# Fitting a minibinder to terephthalate 1,2-dioxygenase

An arginine on a helix, next door to an aspartate, marks this site on terephthalate 1,2-dioxygenase from Alphaproteobacteria. Around that charged pair lie a methionine, a short strand and leucine-bearing loops. The binder is a 76-residue minibinder. Nothing here has been measured: every structure and every effect on binding is a computed prediction.

Target sequence: MDERAVRLGVQELIGLYAEIIDEDRLEEWPDLFADPCRYQIISRSNHEAGLRQGVMYAATRGMLLDRVFTLRQANLYEPHRYRHVVGPYRFKSIDGNTAIVHTHFITARIMHSGETSLFATGRYLDEIDISGSDYKFCERIVVIDSDQIDTLLAIPL

Starting binder: RIEVDVKQIPTKDPNIVSAEIEVNGKKFTKSRKVISGDKHATIFEEVEVDGKKVKVLVDLFKDEDGEPDYTVQAAN

Here is the predicted structure of the unmutated complex.
Amino acid sequence: MDERAVRLGVQELIGLYAEIIDEDRLEEWPDLFADPCRYQIISRSNHEAGLRQGVMYAATRGMLLDRVFTLRQANLYEPHRYRHVVGPYRFKSIDGNTAIVHTHFITARIMHSGETSLFATGRYLDEIDISGSDYKFCERIVVIDSDQIDTLLAIPL
Amino acid sequence: RIEVDVKQIPTKDPNIVSAEIEVNGKKFTKSRKVISGDKHATIFEEVEVDGKKVKVLVDLFKDEDGEPDYTVQAAN
């Protein structure tokens, strides 16, 4: 196992994820995941209590596709963009062709009006398939620090 | 305070997911054609309860044991 190559591949995947979301290229988002997969947004308090109840959940690439389709059709949220700032990731382990990686993040939200605010802070708890040339998320759990979000979380974090 | 309860309604078509969504005591039935044929779906709708519009965003899925489960967000 070439740890330097793994670290670079992980960095590329994490950076690409943020770029895709922040540039509103949501149609590319499901391709970052293996199939089946797990994508979940959950509060820190629920996560620390061992509860599975969160605010967003998907278990297949098809469900991620359905989320994107739904967001493009529904027109039920005010237009906004995100800007992610992701911290250096923390490489936790390798088990076969899987890397466990934790990353801190901050997301600003920019409304159509130009208003910019701190929207979310938290961590990604990732399980990444490193067996191929393009790394894929088997799992991304988004643990948000706040129990309270003032609006619906429609666009994935 | 918005109270939401969700119950998945069985369908004959494996590509259709249906749910009963109860918001502050008022019931709505919503259905979706899913893209990938699993009984996982996102429902994003606006409903009216007591003269107020409420947005609901629901993910329907099966848990690790294969049992129906959901997440829900609601705002007005």

The binder presents mainly the face of a sheet. Its Arg32 and Asp59 form salt bridges with target Asp66 and Arg67, respectively, while its Phe44 rests among target Leu71, Ala74, Leu76, Tyr77 and Leu152. Each trial makes swaps in the working design, the best binder so far, and is compared with it.

## Trial 1: His40Leu/Leu60Trp

Binder His40, in a loop, packs against target Met63, which Leu60 on strand 5 only grazes. When you put His40Leu/Leu60Trp into the binder, predicted affinity falls. Both new residues keep similar contacts, but binder Asp59 loses its hydrogen bond to the target Tyr57 backbone, and binder Thr42 leaves target Arg67. Added bulk may shift the sheet, though neither swap can be singled out.

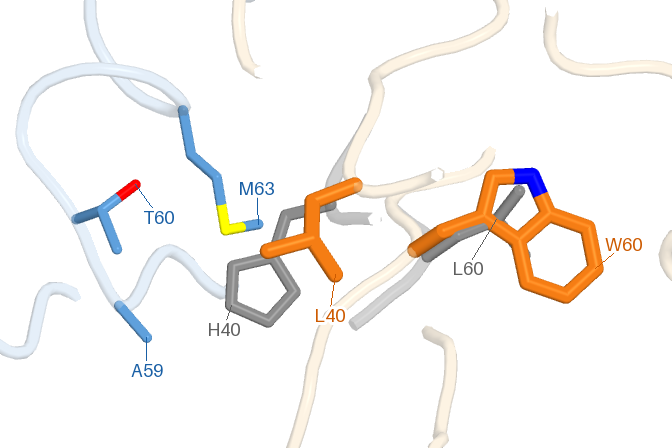
His40Leu/Leu60Trp near target Ala59, Thr60 and Met63, with old side chains gray, new ones orange and target residues blue. Dashes in these pictures mark polar contacts in a single prediction; the text counts only contacts that most of the models share.

## Trial 2: His40Phe/Phe61Asn

Binder His40 and Phe61, on strand 5, both lean on target Met63, and Phe61 also meets target Tyr57. In silico, His40Phe/Phe61Asn should leave affinity about the same, so it is not kept. The replacements touch the same partners, although binder Asp59 again loses its hydrogen bond. A ring at 61 seems dispensable in this pairing.

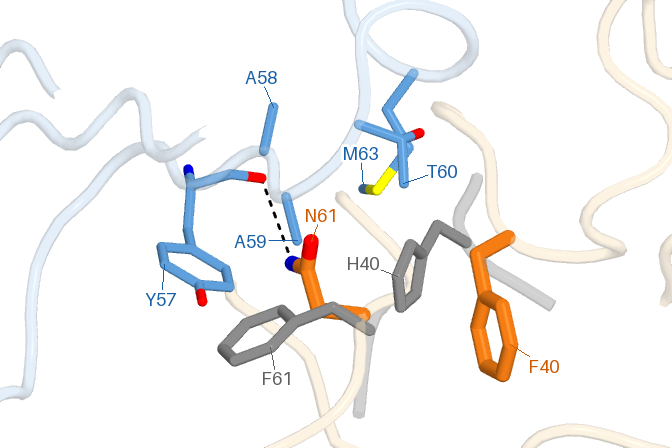
His40Phe/Phe61Asn beside target Tyr57, Thr60 and Met63.

## Trial 3: Asp59Ser

Binder Asp59, on strand 5, pairs with target Arg67, bonds to the target Tyr57 backbone and touches target Met63. According to the structural model, Asp59Ser leaves binding essentially unaffected, and Asp59 stays. Serine hardly reaches the arginine, while binder Thr42 gains a hydrogen bond to target Asp66. That may compensate, or the salt bridge may barely repay the cost of stripping water from its charges.

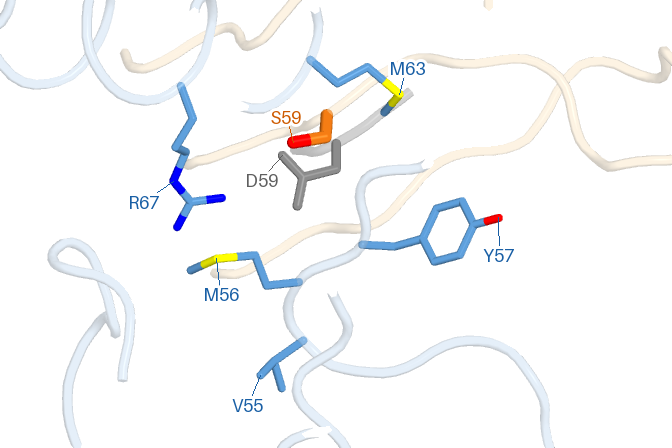
Asp59Ser with target Tyr57, Met63 and Arg67.

## Trial 4: Lys55Phe/Leu57Phe

On strand 5, binder Lys55 bonds to the target Leu76 backbone and lies against target Leu76 and Leu152; binder Leu57 touches target Arg67 and Ala154. Put simply, Lys55Phe/Leu57Phe is expected to make this binder stick less tightly. Phe55 cannot supply the hydrogen bond and meets target Tyr77 instead, while Phe57 adds target Leu71 and Leu152. Binder Phe44 loses Leu71 and Tyr77, suggesting that the new rings compete for its space.

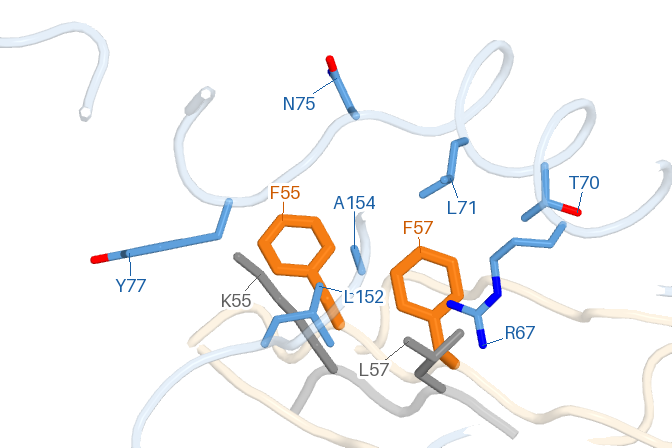
Lys55Phe/Leu57Phe among target Arg67, Leu71, Tyr77, Leu152 and Ala154.

## Trial 5: His40Gly

The loop residue His40 of the binder rests on target Met63. For His40Gly, predicted binding improves, and the variant becomes the working design. Glycine scarcely touches the methionine, and binder Asp59 loses that contact too, so contacts do not explain the gain. Glycine may allow a more comfortable loop conformation.

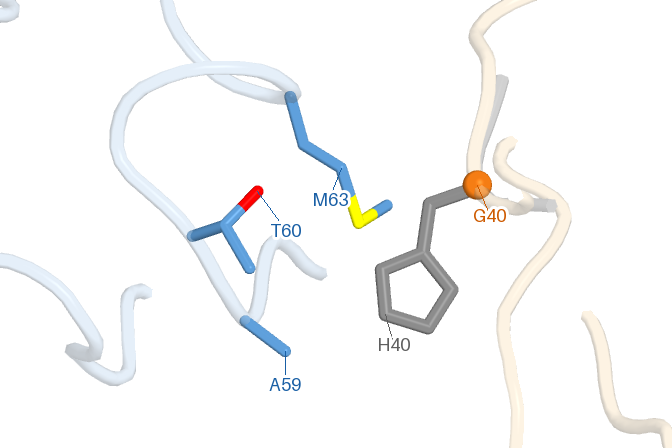
His40Gly near target Ala59, Thr60 and Met63.

## Trial 6: Ile35Val/Asp38Ser

In the same binder loop, Ile35 covers target Leu65, Asp66 and Phe69, while Asp38 has no lasting partner. In simulations of the complex, the Ile35Val/Asp38Ser variant binds about as favorably as the working design and is set aside. The shorter valine gives up Phe69, and Ser38 takes over target Gly62 from binder Ser36. This looks like an even exchange.

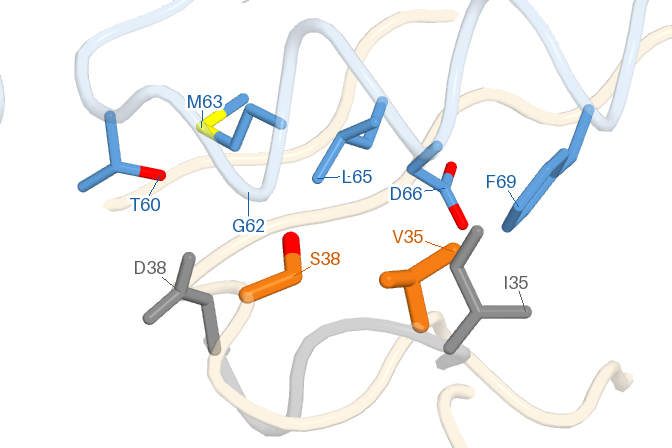
Ile35Val/Asp38Ser beside target Gly62, Leu65, Asp66 and Phe69.

## Trial 7: Leu57Ile/Thr71Ser

Binder Leu57 contacts target Arg67 and Ala154, and Thr71 on strand 6 lies along target Gly54, Val55 and Met56. When you put Leu57Ile/Thr71Ser into the binder, computed affinity drops sharply. Ile57 trades Arg67 for target Leu152, Ser71 merely brushes its neighbors, and binder Thr42 loses target Arg67 and Thr70. Moving one methyl group and removing another seems to loosen a close fit, with the share of each unknown.

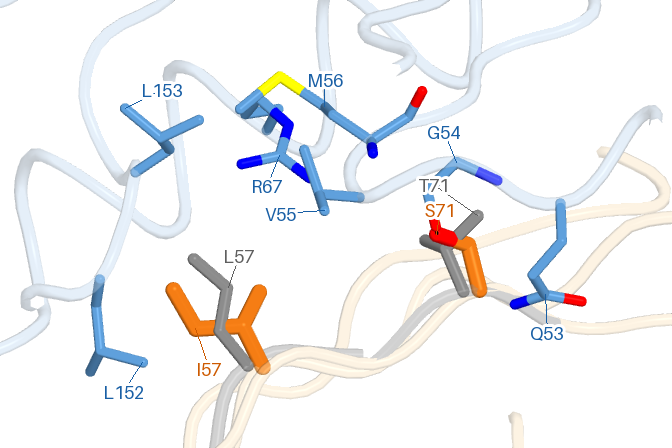
Leu57Ile/Thr71Ser with target Gly54, Val55, Met56, Arg67 and Leu152.

## Trial 8: Ala74Pro

Binder Ala74, on strand 6, only skims target Leu152. In silico, Ala74Pro should lower affinity substantially. Proline makes no stable target contact, binder Phe44 loses target Leu71 and Ala74, and binder Glu46 leaves target Leu76. Proline lacks the amide hydrogen used in strand pairing, so it probably distorts the sheet supporting those residues.

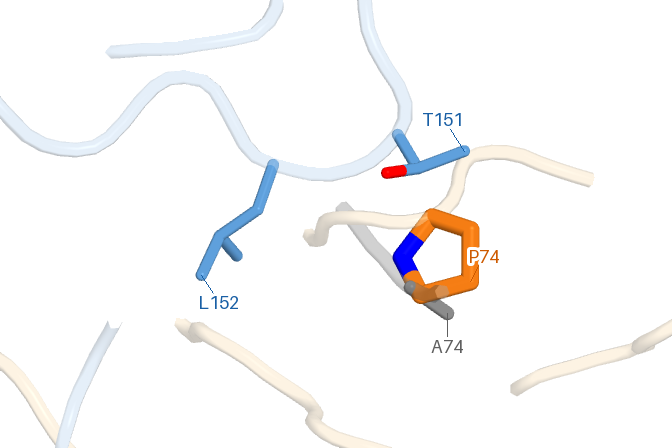
Ala74Pro near target Thr151 and Leu152.

## Trial 9: Glu46Arg

Binder Glu46, on strand 4, lies against target Leu76. According to the structural model, Glu46Arg decreases binding. Arginine leaves Leu76 and bonds to the target Asn75 backbone, while binder Phe44 loses target Leu71 and Ala74, and binder Thr42 loses a backbone hydrogen bond to target Thr70. The new bond apparently fails to pay for a less well seated strand.

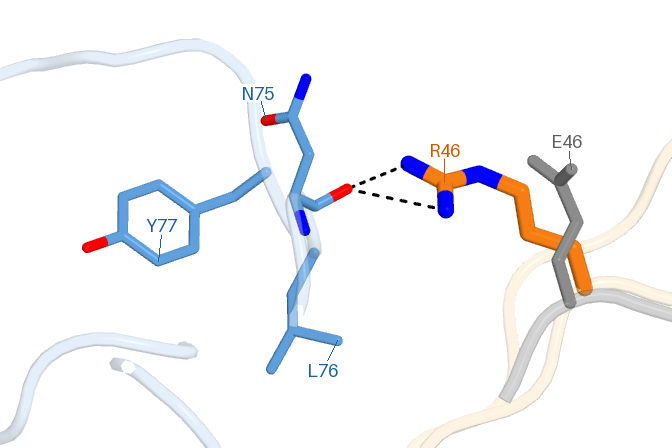
Glu46Arg beside target Asn75, Leu76 and Tyr77.

## Trial 10: Leu60Ile

Binder Leu60 has only a glancing contact with target Met63. Put simply, Leu60Ile is predicted to leave this binder sticking much as before, and it is not adopted. Isoleucine is equally remote; elsewhere, binder Glu64 gains a salt bridge to target Arg38 and binder Ile35 loses target Asp66. A similarly sized hydrophobic residue appears to serve just as well.

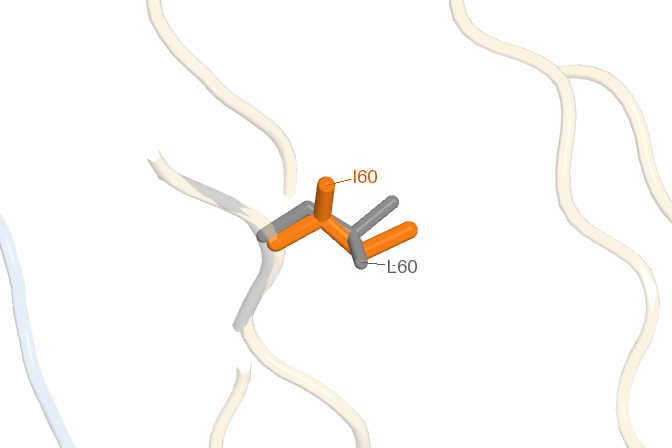
Leu60Ile, with no target residue close enough to be drawn.

## Trial 11: Ile35Val/Asp38Ala

Binder Ile35 touches target Leu65, Asp66 and Phe69, and Asp38 still lacks a regular partner. With Ile35Val/Asp38Ala, modelled binding improves, and both swaps enter the working design. Both new residues meet target Gly62, and Ala38 makes a backbone hydrogen bond with target Thr60. Only position 38 differs from trial 6, so alanine outperforms serine alongside Val35, perhaps because a small nonpolar group settles more readily against the helix.

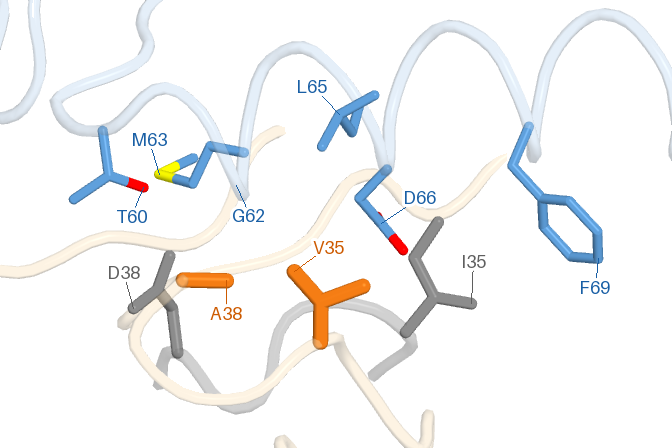
Ile35Val/Asp38Ala near target Thr60, Gly62, Leu65 and Asp66.

## Trial 12: Phe61Ile/Ala75Leu

Binder Phe61 sits against target Tyr57 and Met63, and Ala75 on strand 6 touches target Leu152. In simulations, the Phe61Ile/Ala75Leu variant binds far less favorably than the working design. No reliable placement on the target emerges, so there are no new contacts to interpret. Either branched side chain might fit poorly.

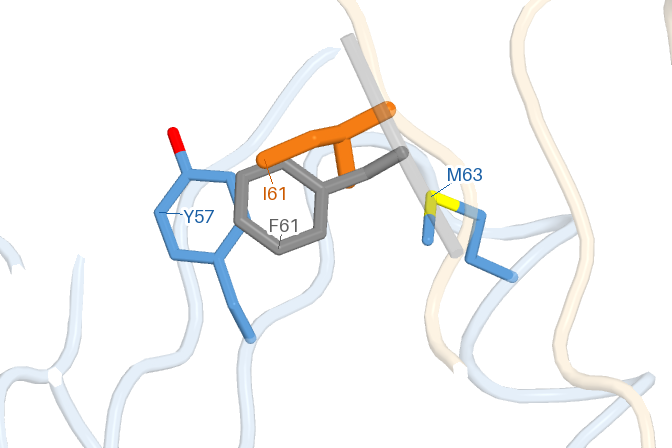
Phe61Ile with target Tyr57 and Met63.

## Trial 13: Ala41Gly/Ala75Lys

Binder Ala41, on strand 4, grazes target Met63 and Asp66, while Ala75 meets target Leu152. When you put Ala41Gly/Ala75Lys into the binder, predicted affinity rises, and both swaps carry forward. The two positions keep their partners, but binder Val34 now touches target Asp66, and binder Val35 gains target Leu65 and a backbone hydrogen bond with Asp66. Binder Thr42 gives up its backbone bond to target Thr70. Glycine may let the loop settle, or lysine's long stem may suit Leu152; the trial cannot separate them.

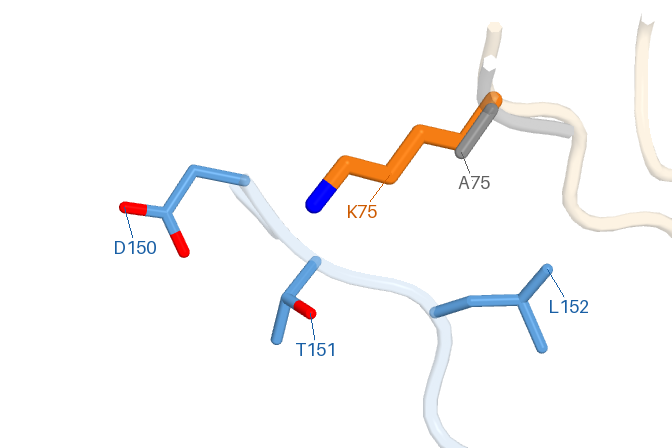
Ala75Lys beside target Asp150, Thr151 and Leu152.

## Trial 14: Thr42Ser/Gln73Val

Binder Thr42, on strand 4, makes a backbone hydrogen bond with target Asp66 and touches target Arg67 and Thr70. Binder Gln73, on strand 6, bonds to the backbones of target Val55 and Leu153. In silico, Thr42Ser/Gln73Val should lower affinity steeply. Serine keeps the bond but loses the packing, valine cannot replace glutamine's hydrogen bonds, and binder Phe44 loses target Leu71, Tyr77 and Leu152. Either swap could have unseated the sheet.

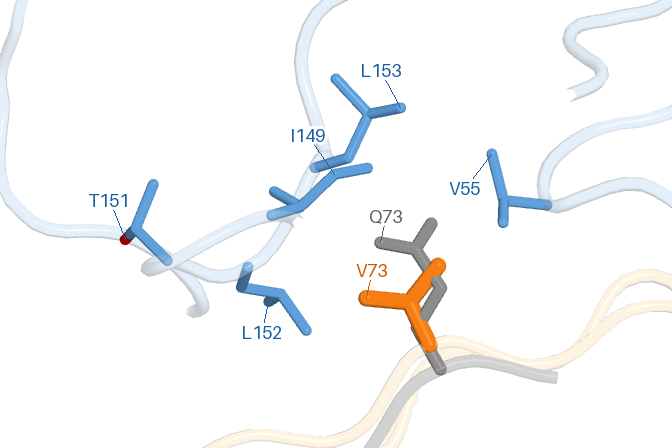
Gln73Val among target Val55, Leu152 and Leu153.

## Trial 15: Leu57Trp/Lys75Gly

Binder Leu57 fits against target Arg67 and Ala154, and Lys75 lies on target Leu152. According to the structural model, Leu57Trp/Lys75Gly greatly decreases binding. Tryptophan also reaches target Leu71, Leu76 and Leu152, while glycine loses touch with the target. Binder Phe44 loses Leu71, and binder Thr42 exchanges its backbone bond to target Asp66 for a bond to Arg67. The ring may crowd its neighbors, and glycine may also weaken strand 6.

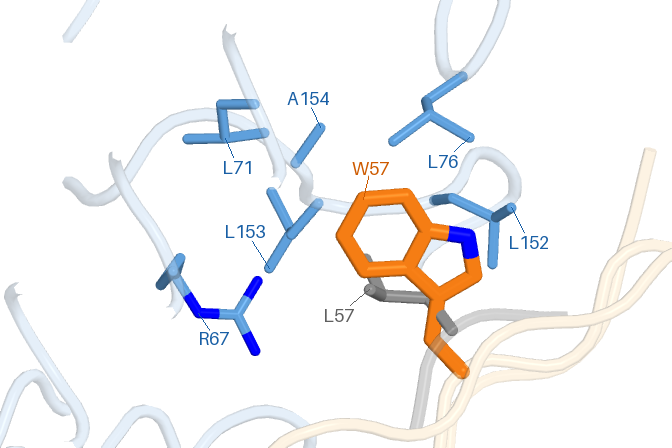
Leu57Trp among target Arg67, Leu71, Leu76, Leu152 and Ala154.

## Trial 16: Leu60Asp

Binder Leu60 hardly reaches target Met63. Put simply, Leu60Asp is expected to make this binder stick far less tightly. The variant finds no dependable position on the target. Strand side chains alternate direction, so residue 60 probably points into the binder's core, where isoleucine would be tolerated and a charge disruptive.

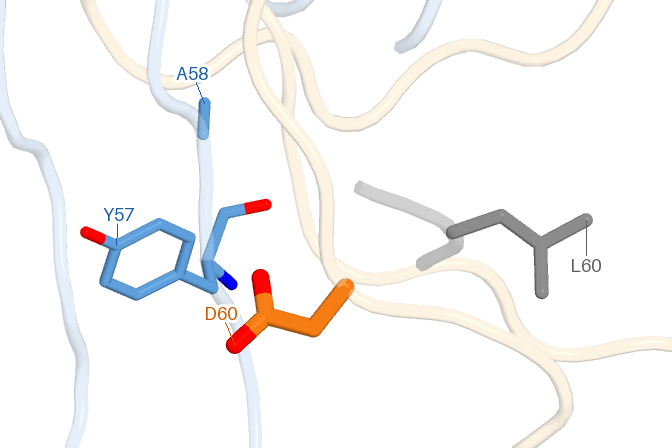
Leu60Asp, laid onto the earlier design's pose, near target Tyr57 and Ala58.

## Trial 17: Glu45Leu/Tyr70Gln

Binder Glu45, on strand 4, brushes target Leu76, and Tyr70, on strand 6, brushes target Gln53. For Glu45Leu/Tyr70Gln, predicted binding is about unchanged, and the working design stands. Leu45 remains marginal, Gln70 has no persistent partner, and binder Glu46 loses target Leu76. Both swapped positions seem to contribute little to the interface.

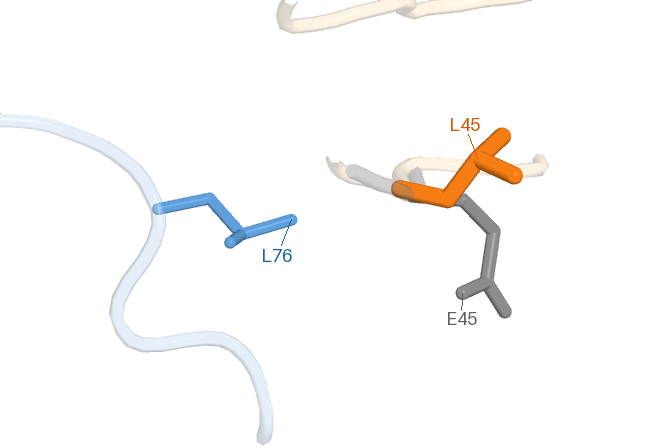
Glu45Leu near target Leu76.

## Trial 18: Val34Tyr/Phe61Asn

Binder Val34, in the loop, touches target Asp66, and Phe61 contacts target Tyr57 and Met63. In simulations, the Val34Tyr/Phe61Asn variant binds much less favorably than the working design. Both replacements keep their partners, so contacts offer no explanation. Asn61 was tolerated in trial 2, which casts suspicion on the bulky tyrosine, but that earlier variant had a different loop, including Phe40.

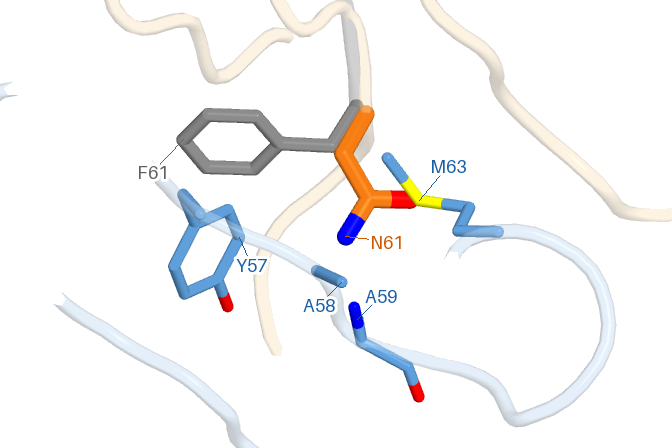
Phe61Asn beside target Tyr57, Ala58, Ala59 and Met63.

## The final design

The best design comes from trial 13 and carries Ile35Val/Asp38Ala/His40Gly/Ala41Gly/Ala75Lys. It is predicted to bind far better than the starting binder, with a confidently modelled interface.

Final binder: RIEVDVKQIPTKDPNIVSAEIEVNGKKFTKSRKVVSGAKGGTIFEEVEVDGKKVKVLVDLFKDEDGEPDYTVQAKN

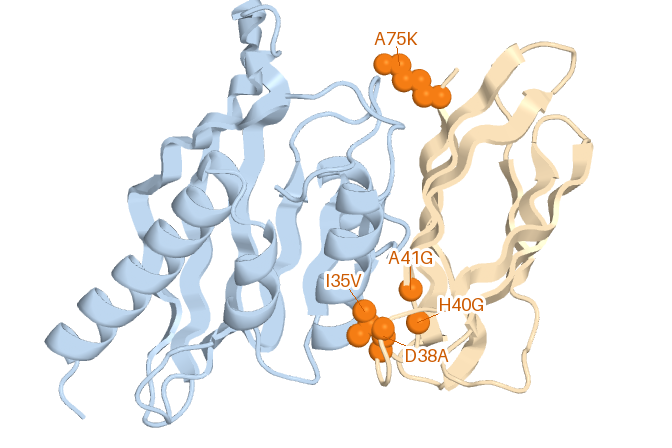
The whole final complex, with the target pale blue, the binder pale orange and side chains that differ from the start as orange spheres.

## What this target wants

The predictions favor small residues in and beside the binder loop that meets the target helix from Gly62 to Phe69. Gly40 helps on its own, Ala38 beats serine, and Val35 and Gly41 belong to improved pairs. Val34 is the safer choice over tyrosine.

On the sheet, they favor an undisturbed aromatic Phe44 against target Leu71, Leu76, Tyr77 and Leu152: every variant in which it loses Leu71 fares worse. Around it, the binder does best with a medium-sized Leu57, threonines at 42 and 71 for close packing, and Lys55 and Gln73 for hydrogen bonds to the target backbone, though this evidence comes from paired swaps. Binder Glu46 and Lys75 lie against target Leu76 and Leu152, respectively. Binder Arg32 and Asp59 match the target's charged pair, but Arg32 is untested and Asp59 appears replaceable by serine.

The predictions argue against aromatic bulk at binder position 57, arginine at 46 and proline at 74. They also favor leucine or isoleucine over a charge at 60, since a residue that scarcely meets the target may still support those that do.